User: A phenylalanine sits in a target loop, at a site that also takes in helices and a strand. How does a nanobody engage this part of ribosome-binding factor A from unclassified Chloroflexota?

Target: MTFKRADRVNALLQRELGTIISEELADPRIAFSTVTEVKITDDLRSARVHVSVLGDDEQIASTMKALEEATPYLRHELGTRTELRYVPELTFVSDRSAERSARISTLLRQAREREEKS

Starting nanobody: DVQLVESGGGLVQAGGSLRLSCAASGFISIFDHLYWGRQAPGKGREWVSGINLRLDTTAYAKSVKGRFTISRDNAKNTLYLQMNNLKPEDTALYYCARYSPSGNPEFYWGQGTQVTVSS

Predicted structure:
Amino acid sequence: MTFKRADRVNALLQRELGTIISEELADPRIAFSTVTEVKITDDLRSARVHVSVLGDDEQIASTMKALEEATPYLRHELGTRTELRYVPELTFVSDRSAERSARISTLLRQAREREEKS
Amino acid sequence: DVQLVESGGGLVQAGGSLRLSCAASGFISIFDHLYWGRQAPGKGREWVSGINLRLDTTAYAKSVKGRFTISRDNAKNTLYLQMNNLKPEDTALYYCARYSPSGNPEFYWGQGTQVTVSS
């Protein structure tokens, strides 16, 4: 697995897209979404953007449609905010991983309690 | 670290009401999403309600819309869920959660508070 250029671009895109979506978009349909992962192709021309949406299936579909409609705006903002030679095409995919990470605060508390006893 | 502590659960008759509280320690950004979820015995987790602070927007699952109201007290850093007209199918462990959607997206859950609705 290559950890070099693609990993840096993935991290950059996740941070910038997350910021643009959370701080700049006014569309209420994105209100409960987060960018969880970005996977860019080796040629850096296409990126799959994983988005977790808090809500039922209807809310998820509404959010994904809003992100697709916003793609030209998001690509424009990426071009002005980054030093990328090419702004990749964006494909948004729904990621249900939010529920898989639901245990994080509980597990961290349990581990901290064990450390304090030792 | 952010800790979320739920309270206000208990036993209530069908048709009754409860108000759940979620006290958050640590800083909550206007860009964070706050929500309530629940897990019934032998069932998966489901989202109940959410609030987006920047967009001043709330959302509800279809099964609770019109009966439950999410709200926040900015001064107390506390999230609330007012539950009215409770039904036996609302019986579940209720938990609050926080997403930070920008930067390093982190997902935090509380331990939950039990709500039991008797017929």
């Amino acid at each position: 697995m290559t950890f070099k250029r693609a990993d840096r671009v993935n991290a950059l895109l996740q941070r910038e897209l997350g910021t643009i979506i959370s701080e700049e978009l006014a569309d209420p349909r994105i209100a409960f979404s987060t960018v969880t992962e970005v996977k860019i192709t080796d040629d850096l021309r296409s990126a799959r953007v994983h988005v977790s949406v808090l809500g039922d299936d209807e809310q998820i579909a509404s959010t994904m449609k809003a992100l697709e409609e916003a793609t030209p705006y998001l690509r424009h903002e990426l071009g002005t905010r980054t030093e990328l030679r090419y702004v990749p095409e964006l494909t948004f995919v729904s990621d249900r991983s939010a529920e898989r990470s639901a245990r994080i605060s509980t597990l961290l508390r349990q581990a901290r309690e064990r450390e304090e006893k030792s | 670290d952010v800790q979320l502590v739920e309270s206000g659960g208990g036993l209530v008759q069908a048709g009754g009401s409860l108000r759940l509280s979620c006290a958050a320690s640590g800083f909550i950004s206007i860009f964070d999403h706050l929500y309530w979820g629940r897990q019934a015995p032998g069932k998966g987790r489901e989202w109940v309600s959410g609030i987006n602070l920047r967009l001043d927007t709330t959302a509800y699952a279809k099964s609770v819309k019109g009966r439950f109201t999410i709200s926040r007290d900015n001064a107390k850093n506390t999230l609330y869920l007012q539950m009215n007209n409770l039904k036996p199918e609302d019986t579940a462990l209720y938990y609050c959660a926080r997403y930070s959607p920008s930067g390093n997206p982190e997902f935090y859950w509380g331990q939950g508070t039990q709500v039991t609705v008797s017929s």

Reply: That residue, target Phe32, lies against the nanobody's CDR2 loop. Numbering is sequential along each chain. All structures and changes in binding here are predictions, not measurements.

User: What do the binder replacements Phe31Met and Pro101Glu do?

Reply: Phe31 in CDR1 rests on target Glu23, and Pro101 in CDR3 on the adjacent Ser22. The mutant scores far below the start, which remains the working design. No reliable pose emerges; a new negative charge near target Glu23 may contribute.

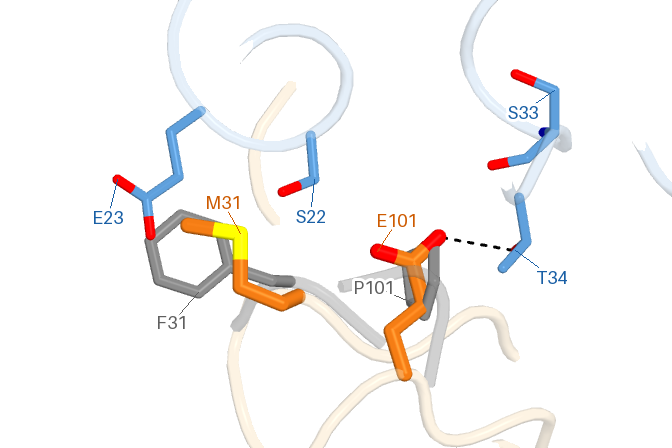
Pro101Glu and Phe31Met near target Ser22 and Glu23, with old side chains gray, new ones orange and target residues blue. Only one of the repeated predictions is pictured each time, with dashes for its possible hydrogen bonds; the text counts only contacts that most of the models share.

User: And Phe31Arg with Tyr99His?

Reply: Phe31 touches target Glu23, while Tyr99 in CDR3 lies on the target strand at Thr34. The pair is predicted to be neutral and is not kept. Arg31 adds a salt bridge and His99 a hydrogen bond to those same partners, perhaps only repaying the cost of shedding water.

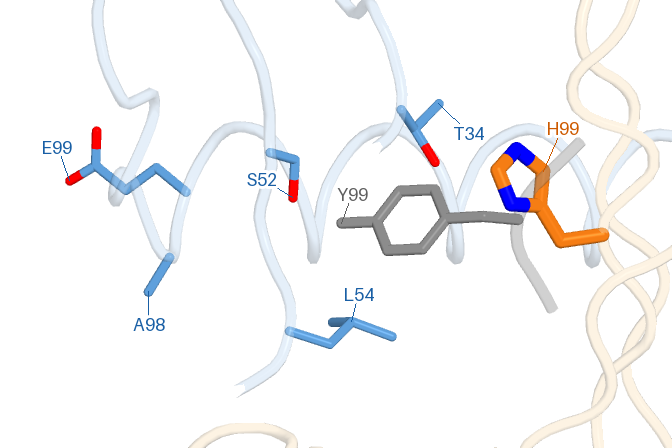
Tyr99His near target Thr34 and Leu54.

User: What about Asn52Tyr and Leu55Asp in CDR2?

Reply: Asn52 hydrogen-bonds to the backbone of target Ala31 and touches Phe32; Leu55 covers target Ala26 and Ala31. The predicted effect is strongly negative, with no dependable pose. Tyrosine may crowd the loop, or aspartate may suit its nonpolar surface poorly.

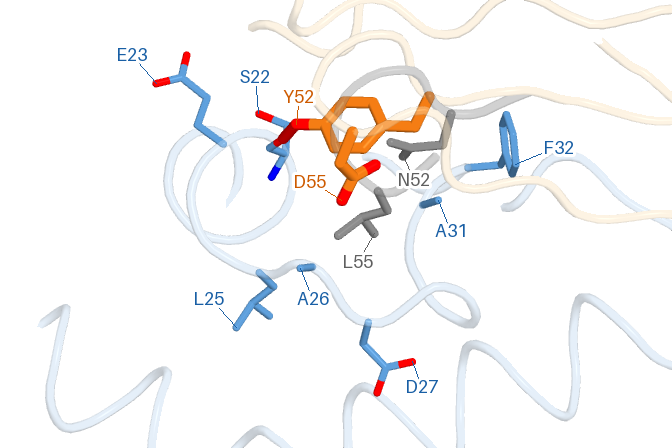
Asn52Tyr and Leu55Asp beside target Ala26, Ala31 and Phe32.

User: Arg54Glu with Phe107Arg?

Reply: Arg54 in CDR2 hydrogen-bonds to the target backbone at Ile21, Ser22 and Leu25, where a helix ends. Phe107 in CDR3 meets target Ser101. This mutant scores far below the start and cannot be placed with confidence. One likely cause is that glutamate cannot donate hydrogen bonds to backbone carbonyls.

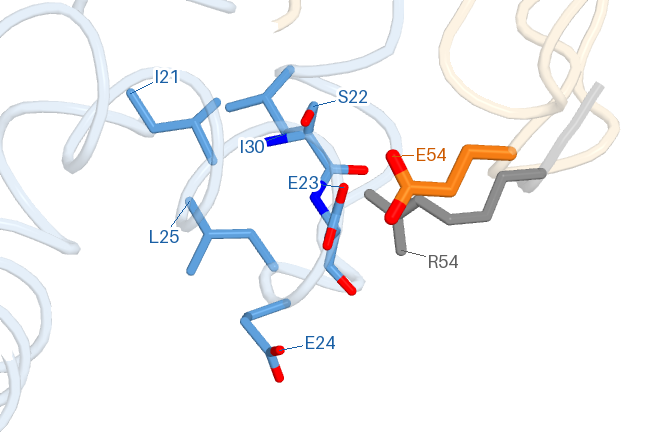
Arg54Glu laid onto the earlier pose, near target Ile21, Ser22 and Leu25.

User: What follows from Gly50Leu and Pro101Asn?

Reply: Gly50 in CDR2 just grazes target Phe32, and Pro101 leans on target Ser22. Together the replacements are predicted to be highly deleterious. With no trustworthy pose the reason is uncertain, but leucine may lack room, or CDR3 may need proline's stiffness.

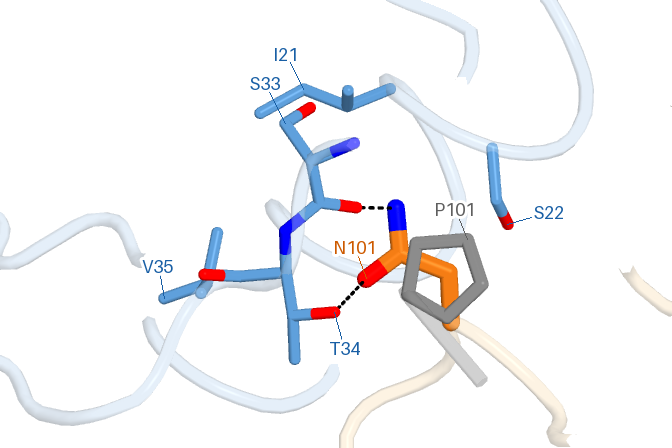
Pro101Asn near target Ser22, Ser33 and Thr34.

User: How do Asn52Ser and Leu55Phe fare?

Reply: Both old residues contact the target loop around Ala31. The predicted effect is positive, and this becomes the working design. In a shifted pose, Ser52 touches target Phe32 without the old backbone bond, while Phe55 spreads across target Ala26, Asp27, Pro28, Ile30 and Ala31. Framework Arg45 and Trp47 also gain hydrogen bonds. Either the smaller serine or the broader ring could improve the fit.

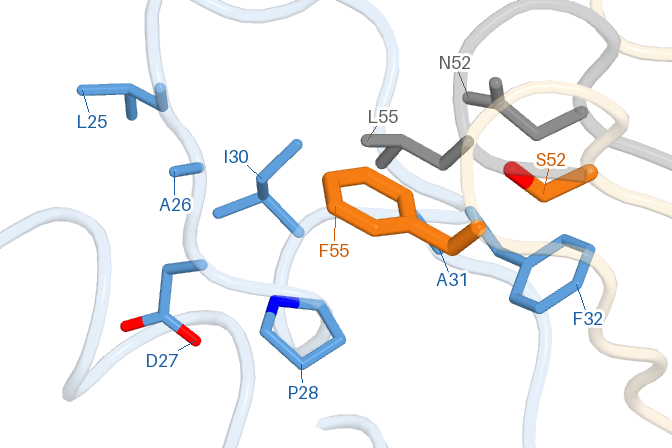
Leu55Phe and Asn52Ser beside target Ala26, Pro28, Ala31 and Phe32.

User: From there, what about Gly50Arg and Ser52Ile?

Reply: Gly50 lightly brushes target Phe32 and Leu54, and Ser52 sits against the same phenylalanine. The mutant scores far below the working design and yields no convincing pose. Every mutant so far with a bulky residue at binder position 50 or 52 has done badly, suggesting that space is tight, though none isolates one replacement.

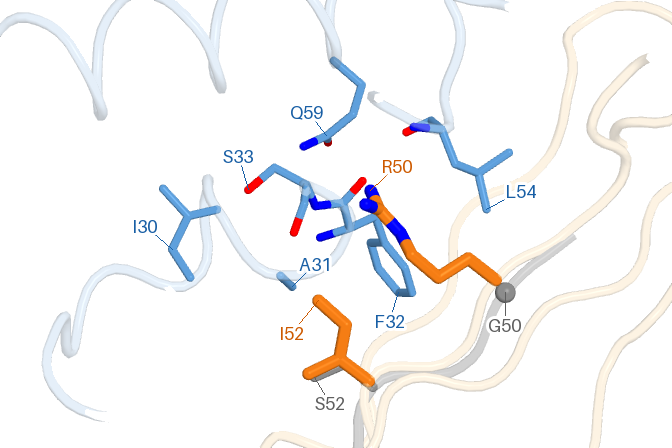
Gly50Arg and Ser52Ile laid onto the earlier pose, near target Ala31, Phe32 and Leu54.

User: And Arg54Gln with Phe107Ser?

Reply: Arg54 now bonds to the backbone of target Ser22, Glu23 and Leu25. Phe107 lies on target Thr34 and Ser101, its backbone bonded to target Ser105. The predicted effect is large and negative. The nanobody docks differently, with Gln54 keeping only the bond to target Glu23 and Ser107 touching target Ala102. Glutamine probably caps the helix end less fully than arginine, although losing the ring may also matter.

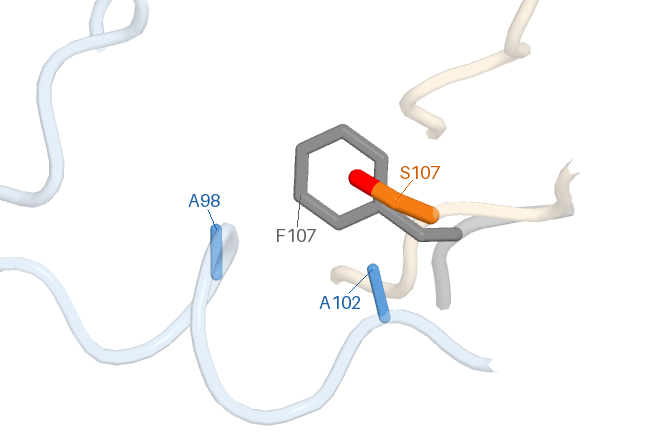
Phe107Ser near target Ala98 and Ala102, with the old binder laid onto the new pose.

User: What do His33Asn and Tyr99His change?

Reply: His33 in CDR1 hydrogen-bonds to the backbone of target Ala31, and Tyr99 rests on target Thr34. This mutant scores about level with the working design and is set aside. Asn33 preserves the backbone bond and reaches target Phe32, while His99 again bonds to the threonine. The pose shifts and binder Arg45 loses its contacts with target Ala98 and Glu99, so gains and losses may cancel.

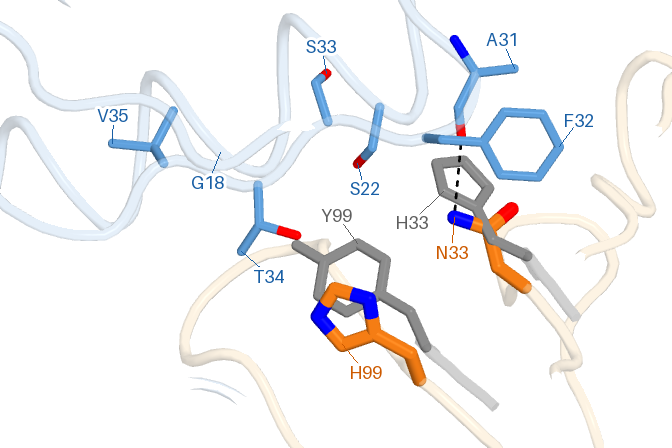
His33Asn and Tyr99His near target Ala31, Phe32 and Thr34.

User: Tyr99Leu with Asn104Phe?

Reply: Tyr99 contacts target Thr34, while Asn104, further along CDR3, scarcely reaches target Arg15. The pair is predicted to be beneficial and joins the working design. Leu99 stays on the threonine, and Phe104 lies along the target helix at Ala11, Gln14 and Arg15. The pose shifts, again costing binder Arg45 its contacts. The ring plausibly covers the nonpolar parts of those helix side chains, but leucine may share the credit.

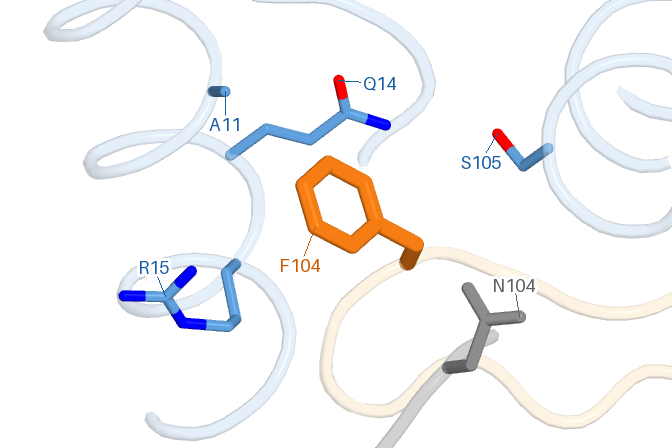
Asn104Phe near target Ala11, Gln14 and Arg15, with the old binder laid onto the new pose.

User: How about Leu99Asn and Pro101Leu?

Reply: Both old residues press on target Thr34, and Pro101 also on target Ser22. These replacements are predicted to be strongly deleterious. Leu101 retains proline's partners, but Asn99 almost loses the threonine, and binder Ser52 leaves target Ala31. Poorer packing on the strand may contribute. So may a looser CDR3, since all three mutants lacking Pro101 do badly.

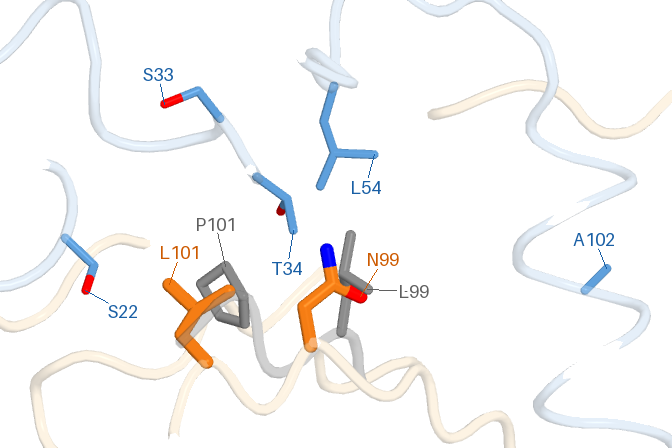
Pro101Leu and Leu99Asn near target Ser22, Ser33 and Thr34.

User: What happens with His33Gln and Thr57Val?

Reply: His33 bonds to the backbone of target Ala31 and now touches target Phe32 and Ser33. Thr57 in CDR2 only skims target Ala31 and Phe32. The mutant scores above the working design and takes its place. Gln33 hydrogen-bonds to the target backbone at both Ala31 and Ser33, and Val57 settles against target Phe32. A flexible amide that both donates and accepts bonds should suit exposed backbone, as valine should suit an aromatic ring; their contributions cannot be separated here.

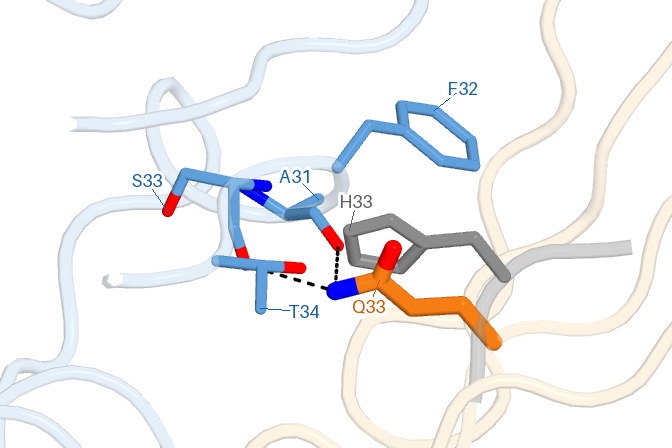
His33Gln beside target Ala31, Phe32 and Ser33.

User: And Ser102Ile with Phe107Tyr?

Reply: Ser102 in CDR3 hydrogen-bonds to target Ser22 and Glu23, while Phe107 by now makes only glancing contact with target Ser105. The predicted effect is neutral, and neither replacement is kept. Ile102 lies against target Thr19 and Glu23, Tyr107 grazes target Thr34, and binder Pro101 lifts off target Ser22. New packing seems to make up for the lost bonds.

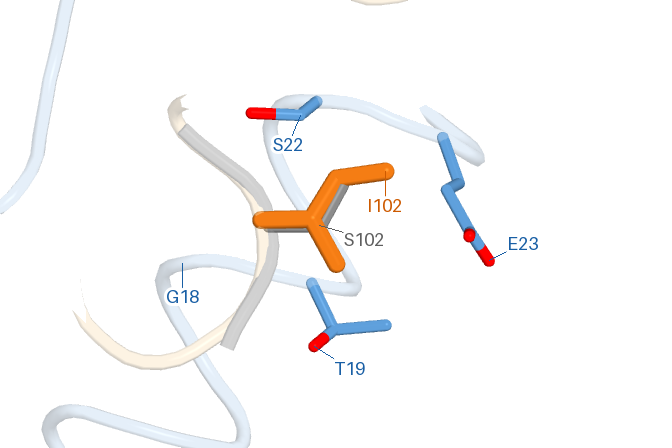
Ser102Ile near target Thr19, Ser22 and Glu23.

User: What of Ser52Gly and Phe55Leu?

Reply: Ser52 touches target Ala31 and Phe32, and Phe55 spans the target loop from Ala26 to Ala31. This mutant scores on a par with the working design, which stays. Gly52 makes little contact and Leu55 gives up target Asp27 and Pro28, but binder Val57 picks up target Pro28 and Ala31, possibly compensating. The ring at position 55 thus looks dispensable in this setting.

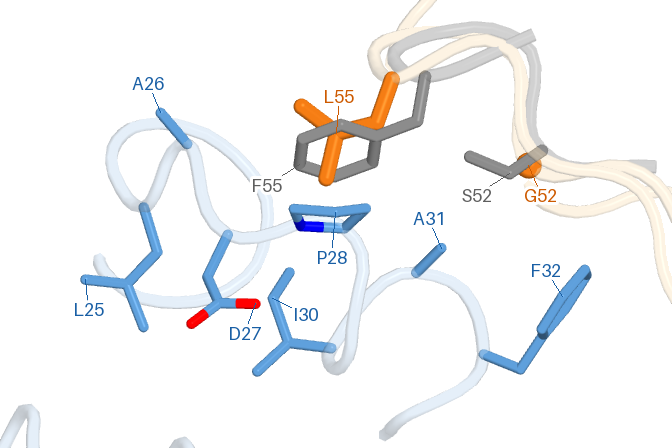
Phe55Leu and Ser52Gly beside target Ala26, Pro28, Ala31 and Phe32.

User: Glu106Ser together with Phe107Tyr?

Reply: Glu106 in CDR3 forms a salt bridge with target Arg112, and Phe107 brushes target Ser105. The mutant scores far below the working design. Neither new residue holds a lasting contact, the pose shifts, and binder Gln33 and Ser102 lose hydrogen bonds. Because Phe107Tyr also appears in a neutral mutant, the missing salt bridge is the likelier cause.

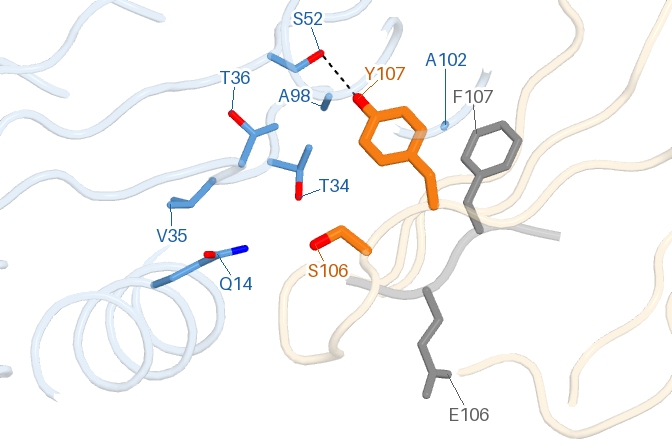
Phe107Tyr and Glu106Ser with target Gln14, Thr34 and Ala102.

User: How do Gly103Tyr and Glu106Asp compare?

Reply: The backbone of Gly103 hydrogen-bonds to target Thr19, and Glu106 pairs with target Arg112. The predicted effect is negative, so the working design stands. Neither Tyr103 nor Asp106 engages the target consistently, and binder Phe104 comes away from its helix. Aspartate may be too short for the salt bridge, or the loop may need a bend that glycine permits.

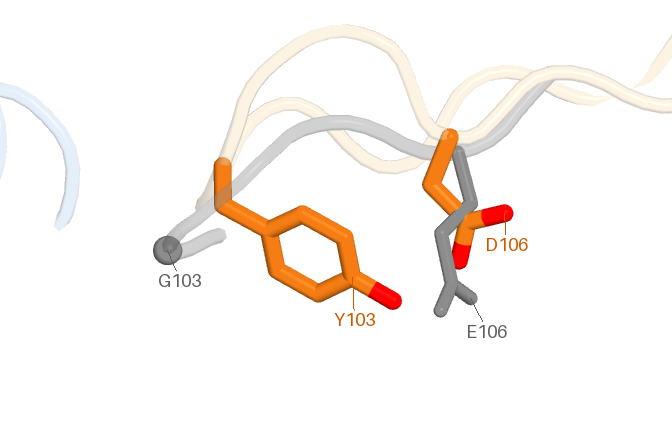
Glu106Asp and Gly103Tyr, with the old binder laid onto the new pose and no target residue close enough to draw.

User: And Val57Ser with Phe104Val?

Reply: Val57 rests on target Phe32, and Phe104 on target Ala11, Gln14 and Arg15. The pair is predicted to be neutral and is not adopted. Ser57 still meets the target phenylalanine, but Val104 hardly reaches target Arg15, and binder Ser102 loses a hydrogen bond. The contacts do not explain why this costs so little, which cautions against crediting the earlier gains to Phe104 or Val57 alone.

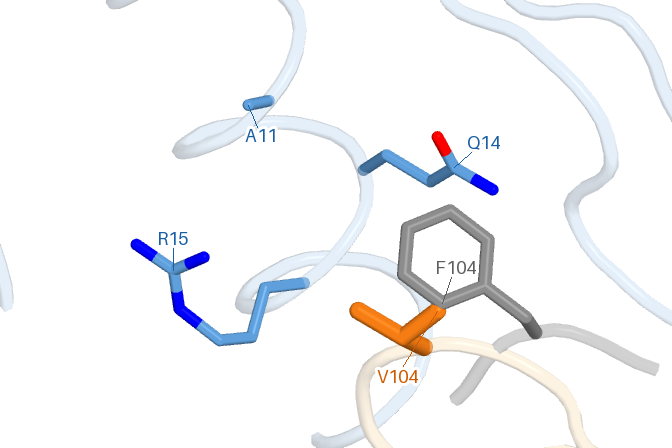
Phe104Val near target Ala11, Gln14 and Arg15.

User: Which design is best overall, and what does this target want?

Reply: The working design carrying His33Gln, Asn52Ser, Leu55Phe, Thr57Val, Tyr99Leu and Asn104Phe scores far above the start, with a confidently predicted interface.

Final nanobody: DVQLVESGGGLVQAGGSLRLSCAASGFISIFDQLYWGRQAPGKGREWVSGISLRFDVTAYAKSVKGRFTISRDNAKNTLYLQMNNLKPEDTALYYCARLSPSGFPEFYWGQGTQVTVSS

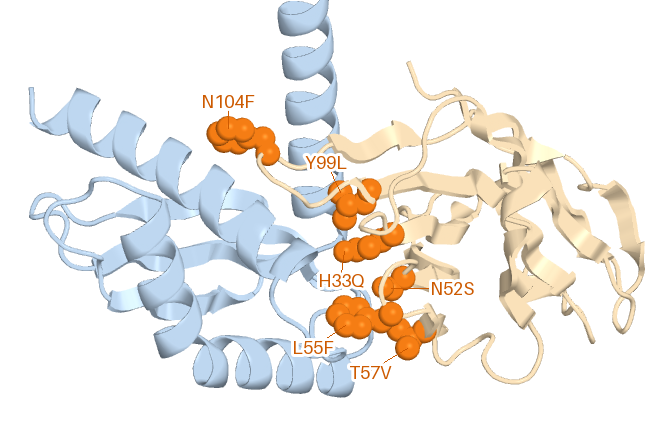
The whole final complex, with the target pale blue, the binder pale orange and side chains that differ from the start as orange spheres.

Since the replacements come in pairs, the needs of single positions are inferences. Around target Ala31 and Phe32, the predictions favor small residues at binder positions 50 and 52, a nonpolar one at 55, and a side chain at 33 that bonds to backbone, such as glutamine. They favor Arg54 at the target helix end and leucine or a ring at 99 against target Thr34. Further along CDR3, they favor keeping Pro101 and Gly103, probably for loop shape, and Glu106 to reach target Arg112.

Binder positions 31, 57, 102 and 104 appear more tolerant, and extra contacts alone do not guarantee a predicted gain. The things to avoid are bulk at 50 or 52, acids at 54 or 55, replacing Pro101, and shortening Arg54 or Glu106.